The surface covered by the binder lay mostly in the C-terminal part of a bacterial dTDP-4-dehydrorhamnose 3,5-epimerase, where short helices, a strand and loops brought together charged side chains, exposed backbone and a small hydrophobic patch. The binder was a nanobody (VHH), and both chains are numbered sequentially here, without an antibody numbering scheme. All structures and outcomes came from computation, and none was measured in the laboratory.

The target sequence was: MNVRKTAIEGVLVFEPKVYPDVRGRFYEGWRANAYQEAGILDAFVQDNLSISKKNVLRGLHVHHRQGQMVSIIEGQVLDVVVDVRPHSPTFRQHLCFELSSDTPQQIYMPPGYAHGFYVRSEQAILHYKATRYYDPSEEEGIAWNDPTLAIAWPTGAPILSERDQGFLPLNA

The starting binder sequence was: QVQLQESGGGLVQAGGSLRLSCVASGRPISELQNVWFRQAPGKERKFVAAIRDDQTGYAESVKGRFTISRDNAKNTVHLQMNSLKPEDTAVYYCHSQPIRGNQQYWGKGTQVTVSS

Backbone model:
């Protein structure tokens, strides 16, 4: 398991070792001690799956009390994490990750960061591990196309839920 | 529980104007993100405009022609629609959601018809 820090404090990338052979490939999908040794001390208590078709965008969503570990089981997505902490030295900066089931990565974000993704493949299956049970009273939305964030999404016309379409830009 | 009631729809000629209103009850609109959606016949419901506090957002197709506003004292959201085009013909729905949370509230809609 390779572990990388990113330019945004608290956002970590985990890269499992992949073992290919003539049948396909094998890798560890979860290894608790790797995350604990990297400083993630909260237990992960809920796993979620999203199954999305091409051109779907989900986000941007903020969970104020829940950390998340995001990985891809099938397909390819552009995954985005935004630092929305008002006093952070990286406030309003974002990171883009090309997540693919062919090259597994696990992206950890602490509570209070914004997250979204766009589906490039015909289908994508994302797996989320959460450090707290989902609580909608602690979930907030930010416009996917916030002009100040200037996220380089592959299209200006993704498929969004009605809820996500209604989000407004991050306040200054 | 939030209830939403739209009004102000009707028939108008291209180039004309209409003002839609959405009266909310059960909760102050100052605690909500308020949104207008529209649905043309045979099409999916699409975002038009949103307001939360002093922030607004618009679909590209209506920027510069439509203005969303609110009156907190009357618990009412408005959509001023200017320079109307036939492609603006739709049922317009008032929608609200909490700033934090996933509950969505919908009005029954008001018909806007723009003749050429």
């Amino acid at each position: 398991m390779n572990v990388r820090k990113t330019a945004i404090e608290g956002v970590l990338v985990f890269e499992p070792k992949v073992y290919p052979d003539v049948r396909g490939r094998f890798y560890e999908g979860w290894r608790a001690n790797a995350y604990q040794e990297a400083g993630i001390l909260d237990a992960f208590v809920q796993d979620n799956l999203s199954i999305s078709k091409k051109n779907v965008l989900r986000g941007l969503h903020v969970h104020h009390r829940q950390g998340q570990m995001v990985s891809i089981i099938e397909g390819q997505v552009l995954d985005v994490v935004v630092d929305v902490r008002p006093h952070s030295p990286t406030f309003r900066q974002h990171l883009c990750f090309e997540l693919s089931s062919d090259t597994p990565q696990q992206i950890y974000m602490p509570p209070g960061y914004a997250h979204g993704f766009y589906v490039r493949s015909e289908q994508a299956i994302l797996h989320y591990k959460a450090t707290r049970y989902y609580d909608p009273s602690e979930e907030e939305g930010i416009a996917w196309n916030d002009p100040t964030l200037a996220i380089a999404w592959p299209t200006g016309a993704p498929i969004l839920s009605e809820r996500d379409q209604g989000f407004l830009p991050l306040n200054a | 529980q939030v209830q939403l009631q739209e009004s102000g729809g009707g028939l108008v000629q291209a180039g004309g104007s209409l003002r839609l209103s959405c009266v909310a009850s059960g909760r102050p609109i100052s605690e909500l993100q308020n949104v207008w959606f529209r649905q043309a016949p045979g099409k999916e419901r699409k975002f038009v405009a949103a307001i939360r506090d002093d922030q607004t957002g618009y679909a590209e197709s209506v920027k510069g022609r439509f203005t969303i506003s609110r009156d907190n004292a009357k618990n009412t959201v408005h959509l001023q629609m200017n320079s109307l085009k036939p492609e603006d013909t739709a049922v317009y729905y008032c929608h609200s959601q909490p700033i934090r949370g996933n509950q969505q509230y919908w009005g029954k809609g008001t018909q806007v018809t723009v003749s050429s």

In the starting model, the binder's CDR3 lay against target His64, Arg163 and the stretch from Tyr134 to Glu140. Its CDR1 and CDR2 met the target between Gly166 and Asn171, while framework residues covered Glu162 and Gln165. Each trial applied an edit to the best design so far, termed the template, and was judged against it.

Following I99L in the first trial, the complex showed impaired predicted binding. Ile99, in CDR3, had packed against target Glu140, whereas leucine only grazed Glu139 and Glu140, and the salt bridge from binder Arg52 to Glu140 also disappeared. Leucine branches one carbon further from the backbone than isoleucine, so it may have fitted this part of the loop less well despite having the same volume. The starting design remained the template.

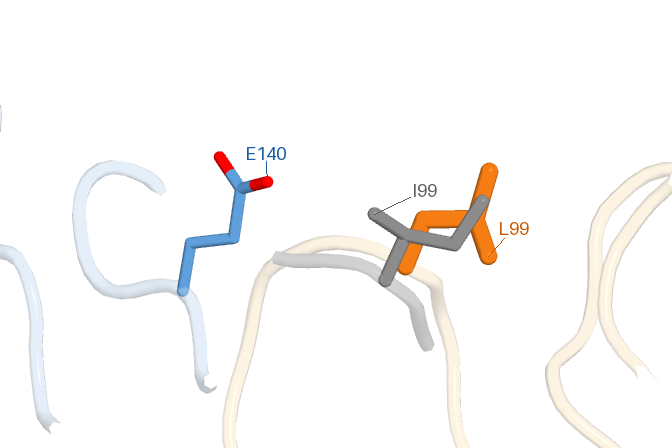
The I99L edit beside target Glu140, with the old side chain in gray, the new one in orange and target residues in blue. The close-ups each come from a single predicted structure, whose polar contacts are dashed; the discussion ignores those that don't recur across predictions.

A50D, in trial 2, likely gave a far poorer binder than the template. Ala50, in CDR2, had rested against target Leu168, and the variant could not be placed reliably on the target. A larger, charged side chain would probably be both crowded and stripped of water beside that leucine, and the edit was discarded.

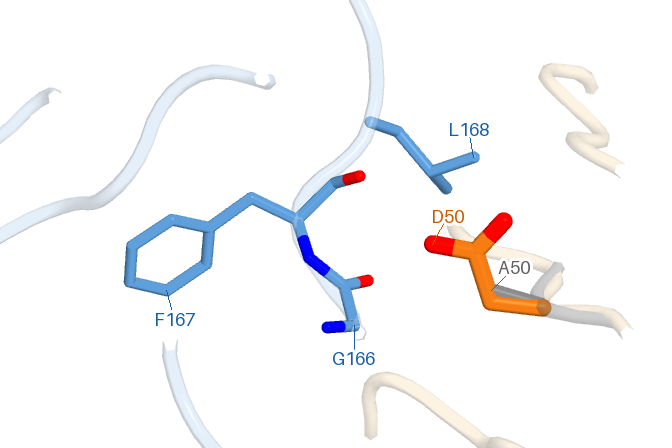
A50D, laid onto the earlier design's pose, with target Gly166, Phe167 and Leu168.

The predicted effect of G57A, in trial 3, was to strengthen binding. This CDR2 position made only marginal contact with target Leu168, both before and after the edit. Elsewhere, binder Gln55 gained packing against target Ala172, and binder Phe47 lost its packing against Gly166. These shifts did not clearly explain the gain, although alanine may have steadied the backbone by restricting the conformations open to glycine. G57A was carried into the template.

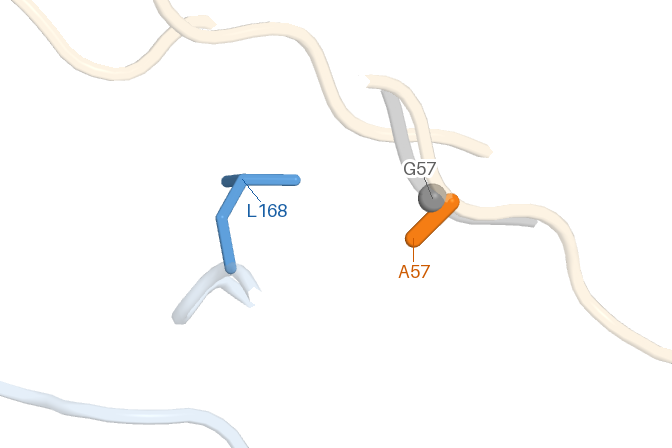
The G57A edit and target Leu168.

After A50L, in trial 4, modelled binding was greatly impaired. The packing of binder Ala50 on target Leu168 gave way to a complex with no dependable arrangement. Leucine would have suited its hydrophobic neighbour chemically, so the result suggested a shortage of room. Alanine was retained.

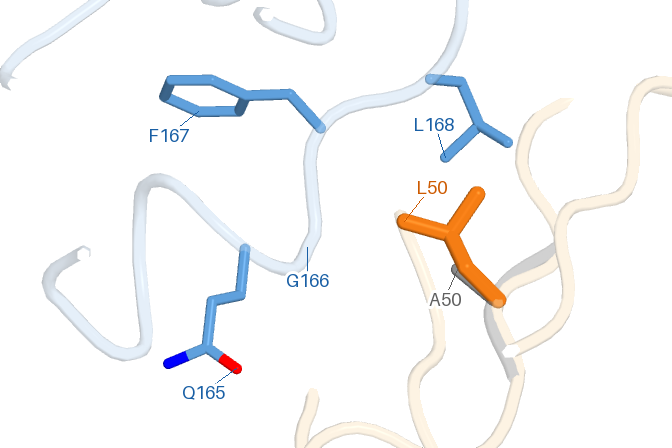
A50L, laid onto the earlier design's pose, with target Gln165, Gly166, Phe167 and Leu168.

In trial 5, I51F was expected to bind far less well than the template. Ile51, in CDR2, had scarcely reached target Leu168, yet the variant had no credible binding pose. So small a contact could hardly account for the loss. This residue commonly points into the body of a nanobody, where an aromatic ring might have displaced the neighbouring Ala50 and Arg52. The edit was not kept.

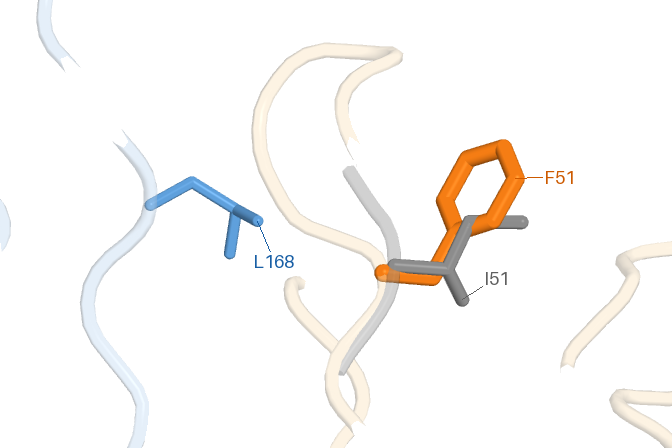
I51F, laid onto the earlier design's pose, with target Leu168.

Q104Y, in trial 6, sharply reduced predicted binding. Gln104, in CDR3, had packed against target Arg163, but with tyrosine the binder's position became uncertain. Aromatic rings often stack well on arginine, though here a rigid ring may not have fitted where a flexible glutamine did. The template was unchanged.

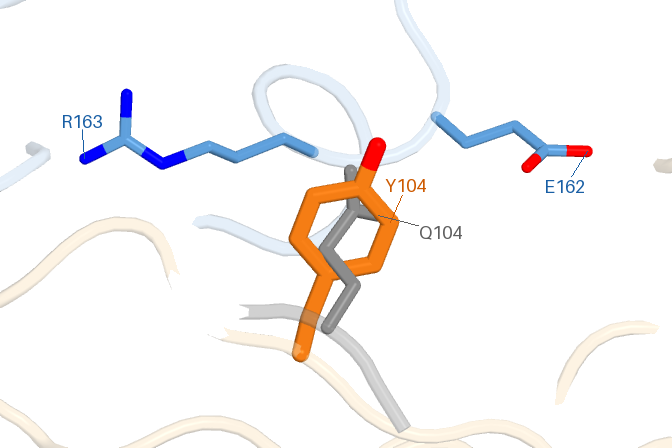
The Q104Y edit with target Glu162 and Arg163.

Following Q97D, in trial 7, computed binding was severely impaired. Gln97, in CDR3, had packed on target Arg163 and hydrogen-bonded to its backbone, and no trustworthy complex emerged with aspartate. An acid might seem a natural partner for arginine, but aspartate is shorter than glutamine and cannot ordinarily donate a hydrogen bond to a backbone carbonyl. Either difference could have mattered, and glutamine stayed.

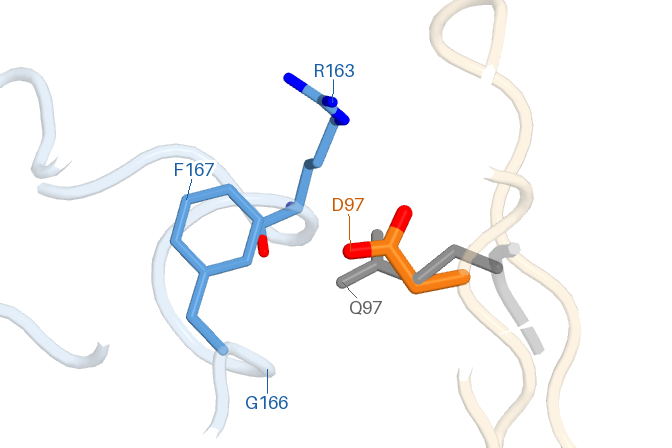
The Q97D edit with target Arg163, Gly166 and Phe167.

A50N, in trial 8, probably produced a much weaker binder than the template. Asparagine kept the packing on target Leu168 that alanine had provided and added hydrogen bonds to the backbone of Gly166 and Phe167. However, binder Arg52 lost its salt bridge with target Glu140, and binder Gln97 no longer packed on Arg163. Together with the aspartate and leucine variants, this suggested that extra bulk at position 50 disturbed the wider fit, whatever its polarity. The edit was rejected.

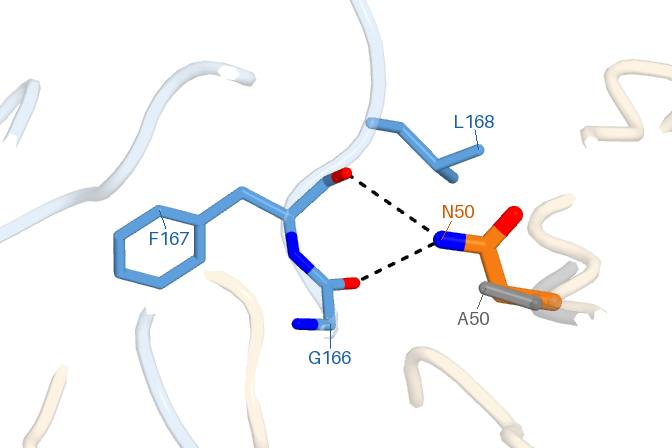
The A50N edit with target Gly166, Phe167 and Leu168.

The effect of R100E, in trial 9, was a large fall in predicted binding. Arg100, in CDR3, had packed against and hydrogen-bonded to target His64 while forming a salt bridge with Glu140. The glutamate variant could not be positioned with confidence. Reversing the charge removed the basis of that bridge and presumably brought repulsion from the acidic run of target Glu138 to Glu140, so arginine was kept.

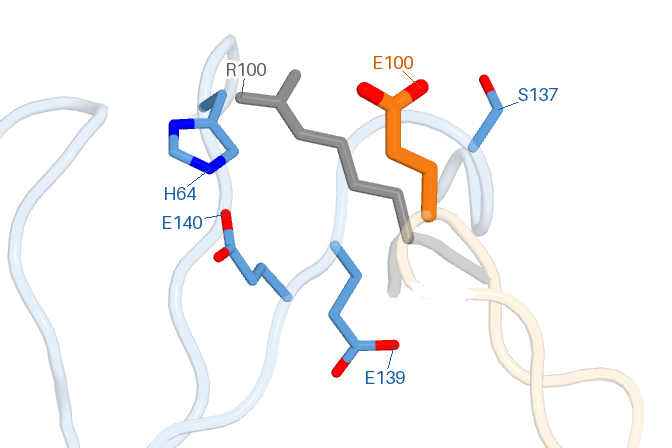
R100E, laid onto the earlier design's pose, with target His64, Ser137, Glu139 and Glu140.

After Q33N, in trial 10, the complex showed improved binding in the model. Gln33, in CDR1, had hydrogen-bonded to the backbone of target Gly166 in the starting design, but in the current template it only brushed Gly166, Phe167 and Leu168. Asparagine restored that bond and packed on Leu168, and binder Gln97 gained packing on Gly166. The shorter side chain apparently held its amide at a more suitable distance. The salt bridge from binder Arg52 to target Glu140 was lost here too, so its loss alone was unlikely to explain the earlier declines. Q33N joined G57A in the template.

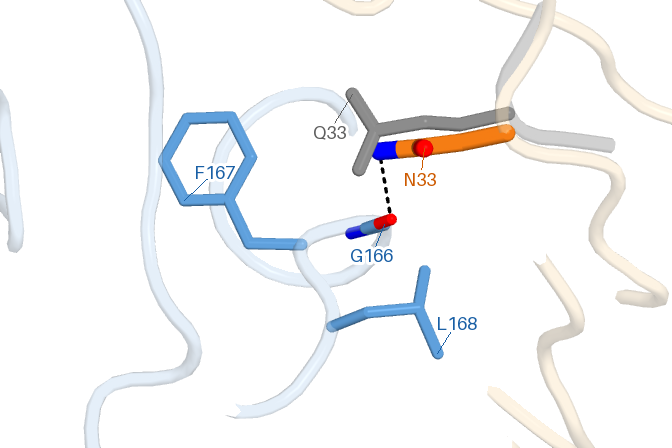
The Q33N edit with target Gly166, Phe167 and Leu168.

I99T, in trial 11, was likely on par with the template as a binder. The packing of binder Ile99 on target Glu140 dwindled to glancing contacts with Glu139, Glu140 and Gly141, while binder Arg100 gained a salt bridge with Glu138. The new bridge may have offset the lost packing. Threonine also shares the β-branching of isoleucine, which leucine lacks, so shape near the backbone may have mattered more than hydrophobicity. With no clear gain, the edit was not adopted.

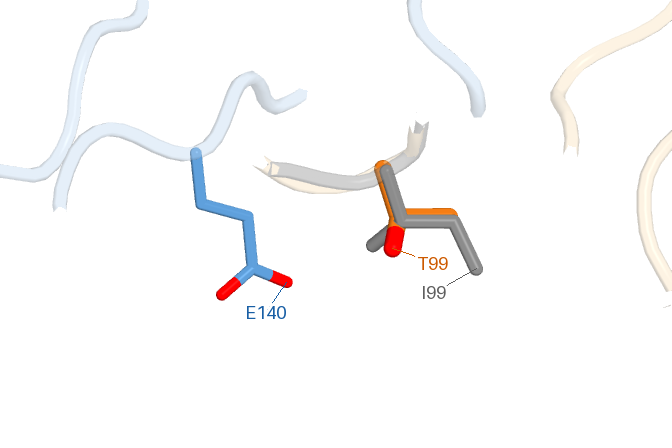
The I99T edit and target Glu140.

N102T, in trial 12, left predicted binding essentially as it was. In the template, Asn102 of CDR3 packed on target Pro136 and Arg163, and threonine did the same, although the backbone of binder Gly101 lost its hydrogen bond to Arg163. Either small polar residue seemed able to fill the space, and asparagine remained.

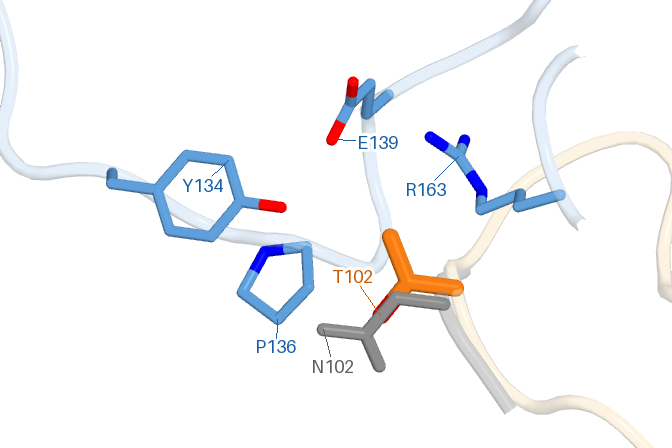
The N102T edit with target Tyr134, Pro136, Glu139 and Arg163.

Following Q104W, in trial 13, modelled binding deteriorated greatly. Binder Gln104 had lain against target Arg163, and tryptophan, like tyrosine, left the complex without a well-defined pose. This supported the inference that the site could not accommodate a bulky ring, and the edit was dropped.

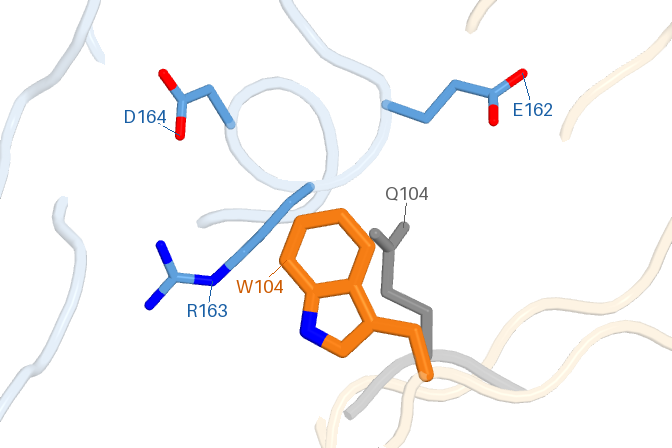
Q104W, laid onto the earlier design's pose, with target Glu162, Arg163 and Asp164.

In trial 14, N33M gave what was probably a far poorer binder than the template. Binder Asn33 had hydrogen-bonded to the backbone of target Gly166 and packed on Leu168, whereas the methionine variant found no convincing placement. Methionine is longer and has no amide to offer. The three residues seen here were consistent with a preference for a short hydrogen-bonding side chain, and Asn33 was retained.

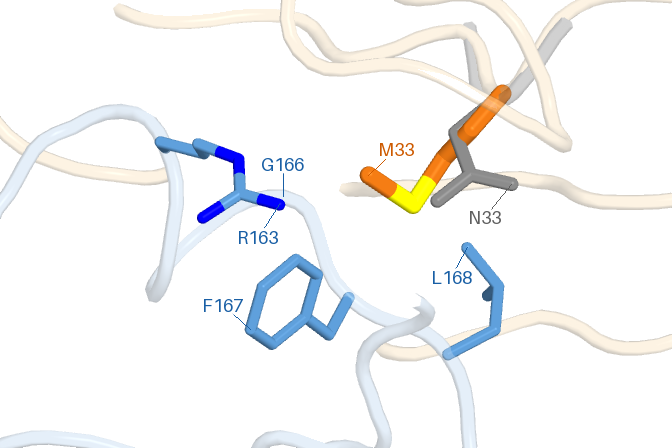
N33M, laid onto the earlier design's pose, with target Arg163, Gly166, Phe167 and Leu168.

A50N, repeated in trial 15 on the template that now carried Asn33, again reduced computed binding steeply. Asn50 packed on target Leu168, as alanine had, and hydrogen-bonded to the backbone of Gly166, while binder Arg100 gained packing on Glu139. Yet binder Asn33 lost its packing on Leu168, and binder Val35 and Gln97 lost theirs on Gly166. The added hydrogen bond seemed to come at the expense of the close fit around it, and Ala50 stayed.

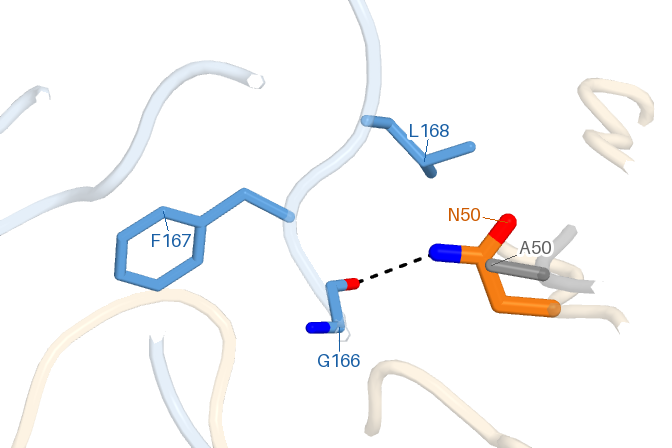
The A50N edit with target Gly166, Phe167 and Leu168.

After G101P, in trial 16, predicted binding was heavily impaired. The backbone of Gly101, in CDR3, had hydrogen-bonded to the backbone of target Pro136 and Glu139, and also to Arg163. With proline, no reliable complex was obtained. Proline lacks a backbone NH and adds a rigid ring, both probably ill suited to so close an approach. The edit was discarded.

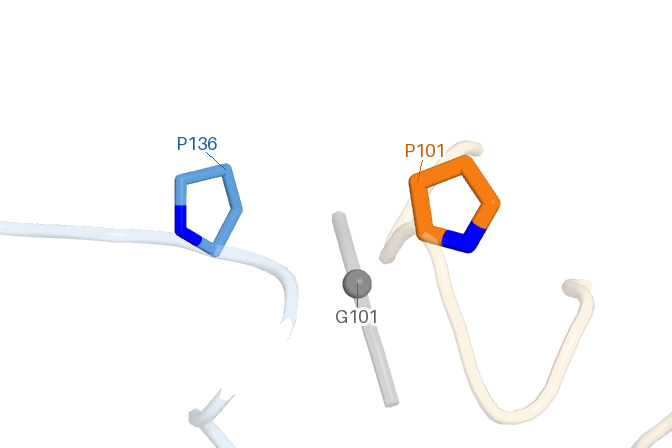
G101P, laid onto the earlier design's pose, with target Pro136.

Q55T, in trial 17, likely made a better binder than the template. By this stage Gln55, in CDR2, packed on target Leu168 without its initial hydrogen bonds to Pro169 and Asn171. Threonine packed on both Leu168 and Pro169. Its compact, methyl-bearing side chain plausibly matched this nonpolar pair better than a long, flexible amide, and the edit was carried forward.

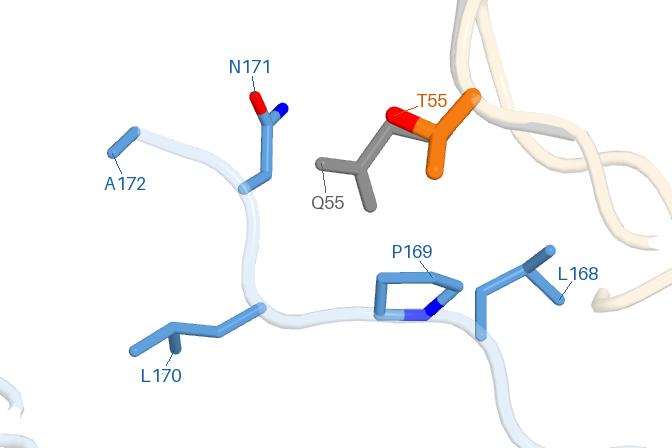
The Q55T edit with target Leu168, Pro169, Leu170, Asn171 and Ala172.

The expected effect of G101D, in trial 18, was a large reduction in binding. Binder Gly101 had bonded through its backbone to target Pro136, Glu139 and Arg163, and the aspartate variant had no secure pose. Unlike proline, aspartate keeps the backbone NH, so the two results together suggested little room for a side chain, or a conformation that required glycine. Repulsion from Glu139 may have added to the penalty. The template was left as it stood.

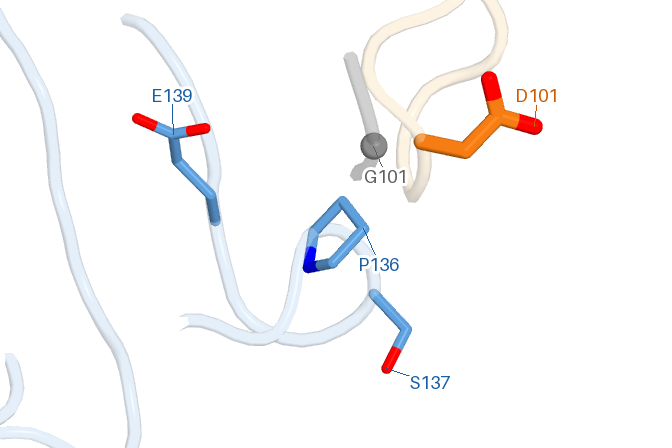
The G101D edit with target Pro136, Ser137 and Glu139.

The best design overall combined Q33N, Q55T and G57A. It was predicted to bind far better than the starting nanobody, and its interface was modelled with confidence.

Its sequence was: QVQLQESGGGLVQAGGSLRLSCVASGRPISELNNVWFRQAPGKERKFVAAIRDDTTAYAESVKGRFTISRDNAKNTVHLQMNSLKPEDTAVYYCHSQPIRGNQQYWGKGTQVTVSS

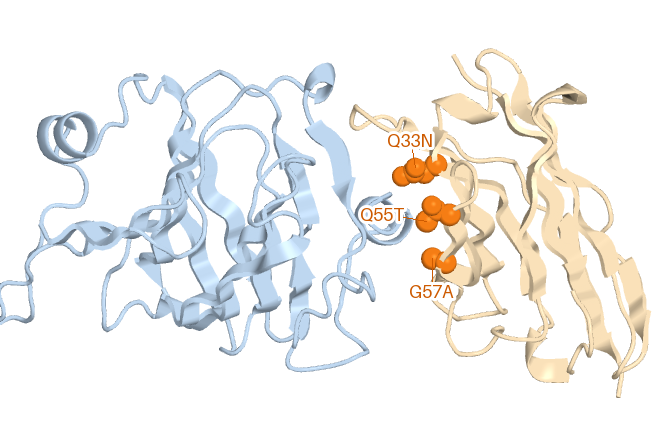
The whole final complex, with the target in pale blue, the binder in pale orange and the side chains that differ from the start as orange spheres.

Taken together, the predictions favored compact binder side chains around target Gly166 to Pro169: a short amide at position 33 to bond with the backbone, alanine at 50 against Leu168, threonine at 55 against Leu168 and Pro169, and alanine over glycine at 57. In CDR3, they favored arginine at 100 for target His64 and Glu140, glycine at 101 for close backbone pairing, and glutamine at 97 and 104 against Arg163. Positions 99 and 102 were more permissive, each accepting threonine without gain. Binder Val35, Phe37, Arg45, Phe47 and Trp106 covered target Glu162, Gln165 and Gly166, and Arg52 packed on Leu168, but none of these was varied.

The predictions disfavored enlarging position 50, even for added hydrogen bonds, as well as aromatic rings at 51 or 104, methionine at 33, leucine at 99, proline at 101 and acidic residues at 97, 100 or 101. On this surface, the models favored small adjustments in CDR1 and CDR2 that preserved the existing fit of CDR3.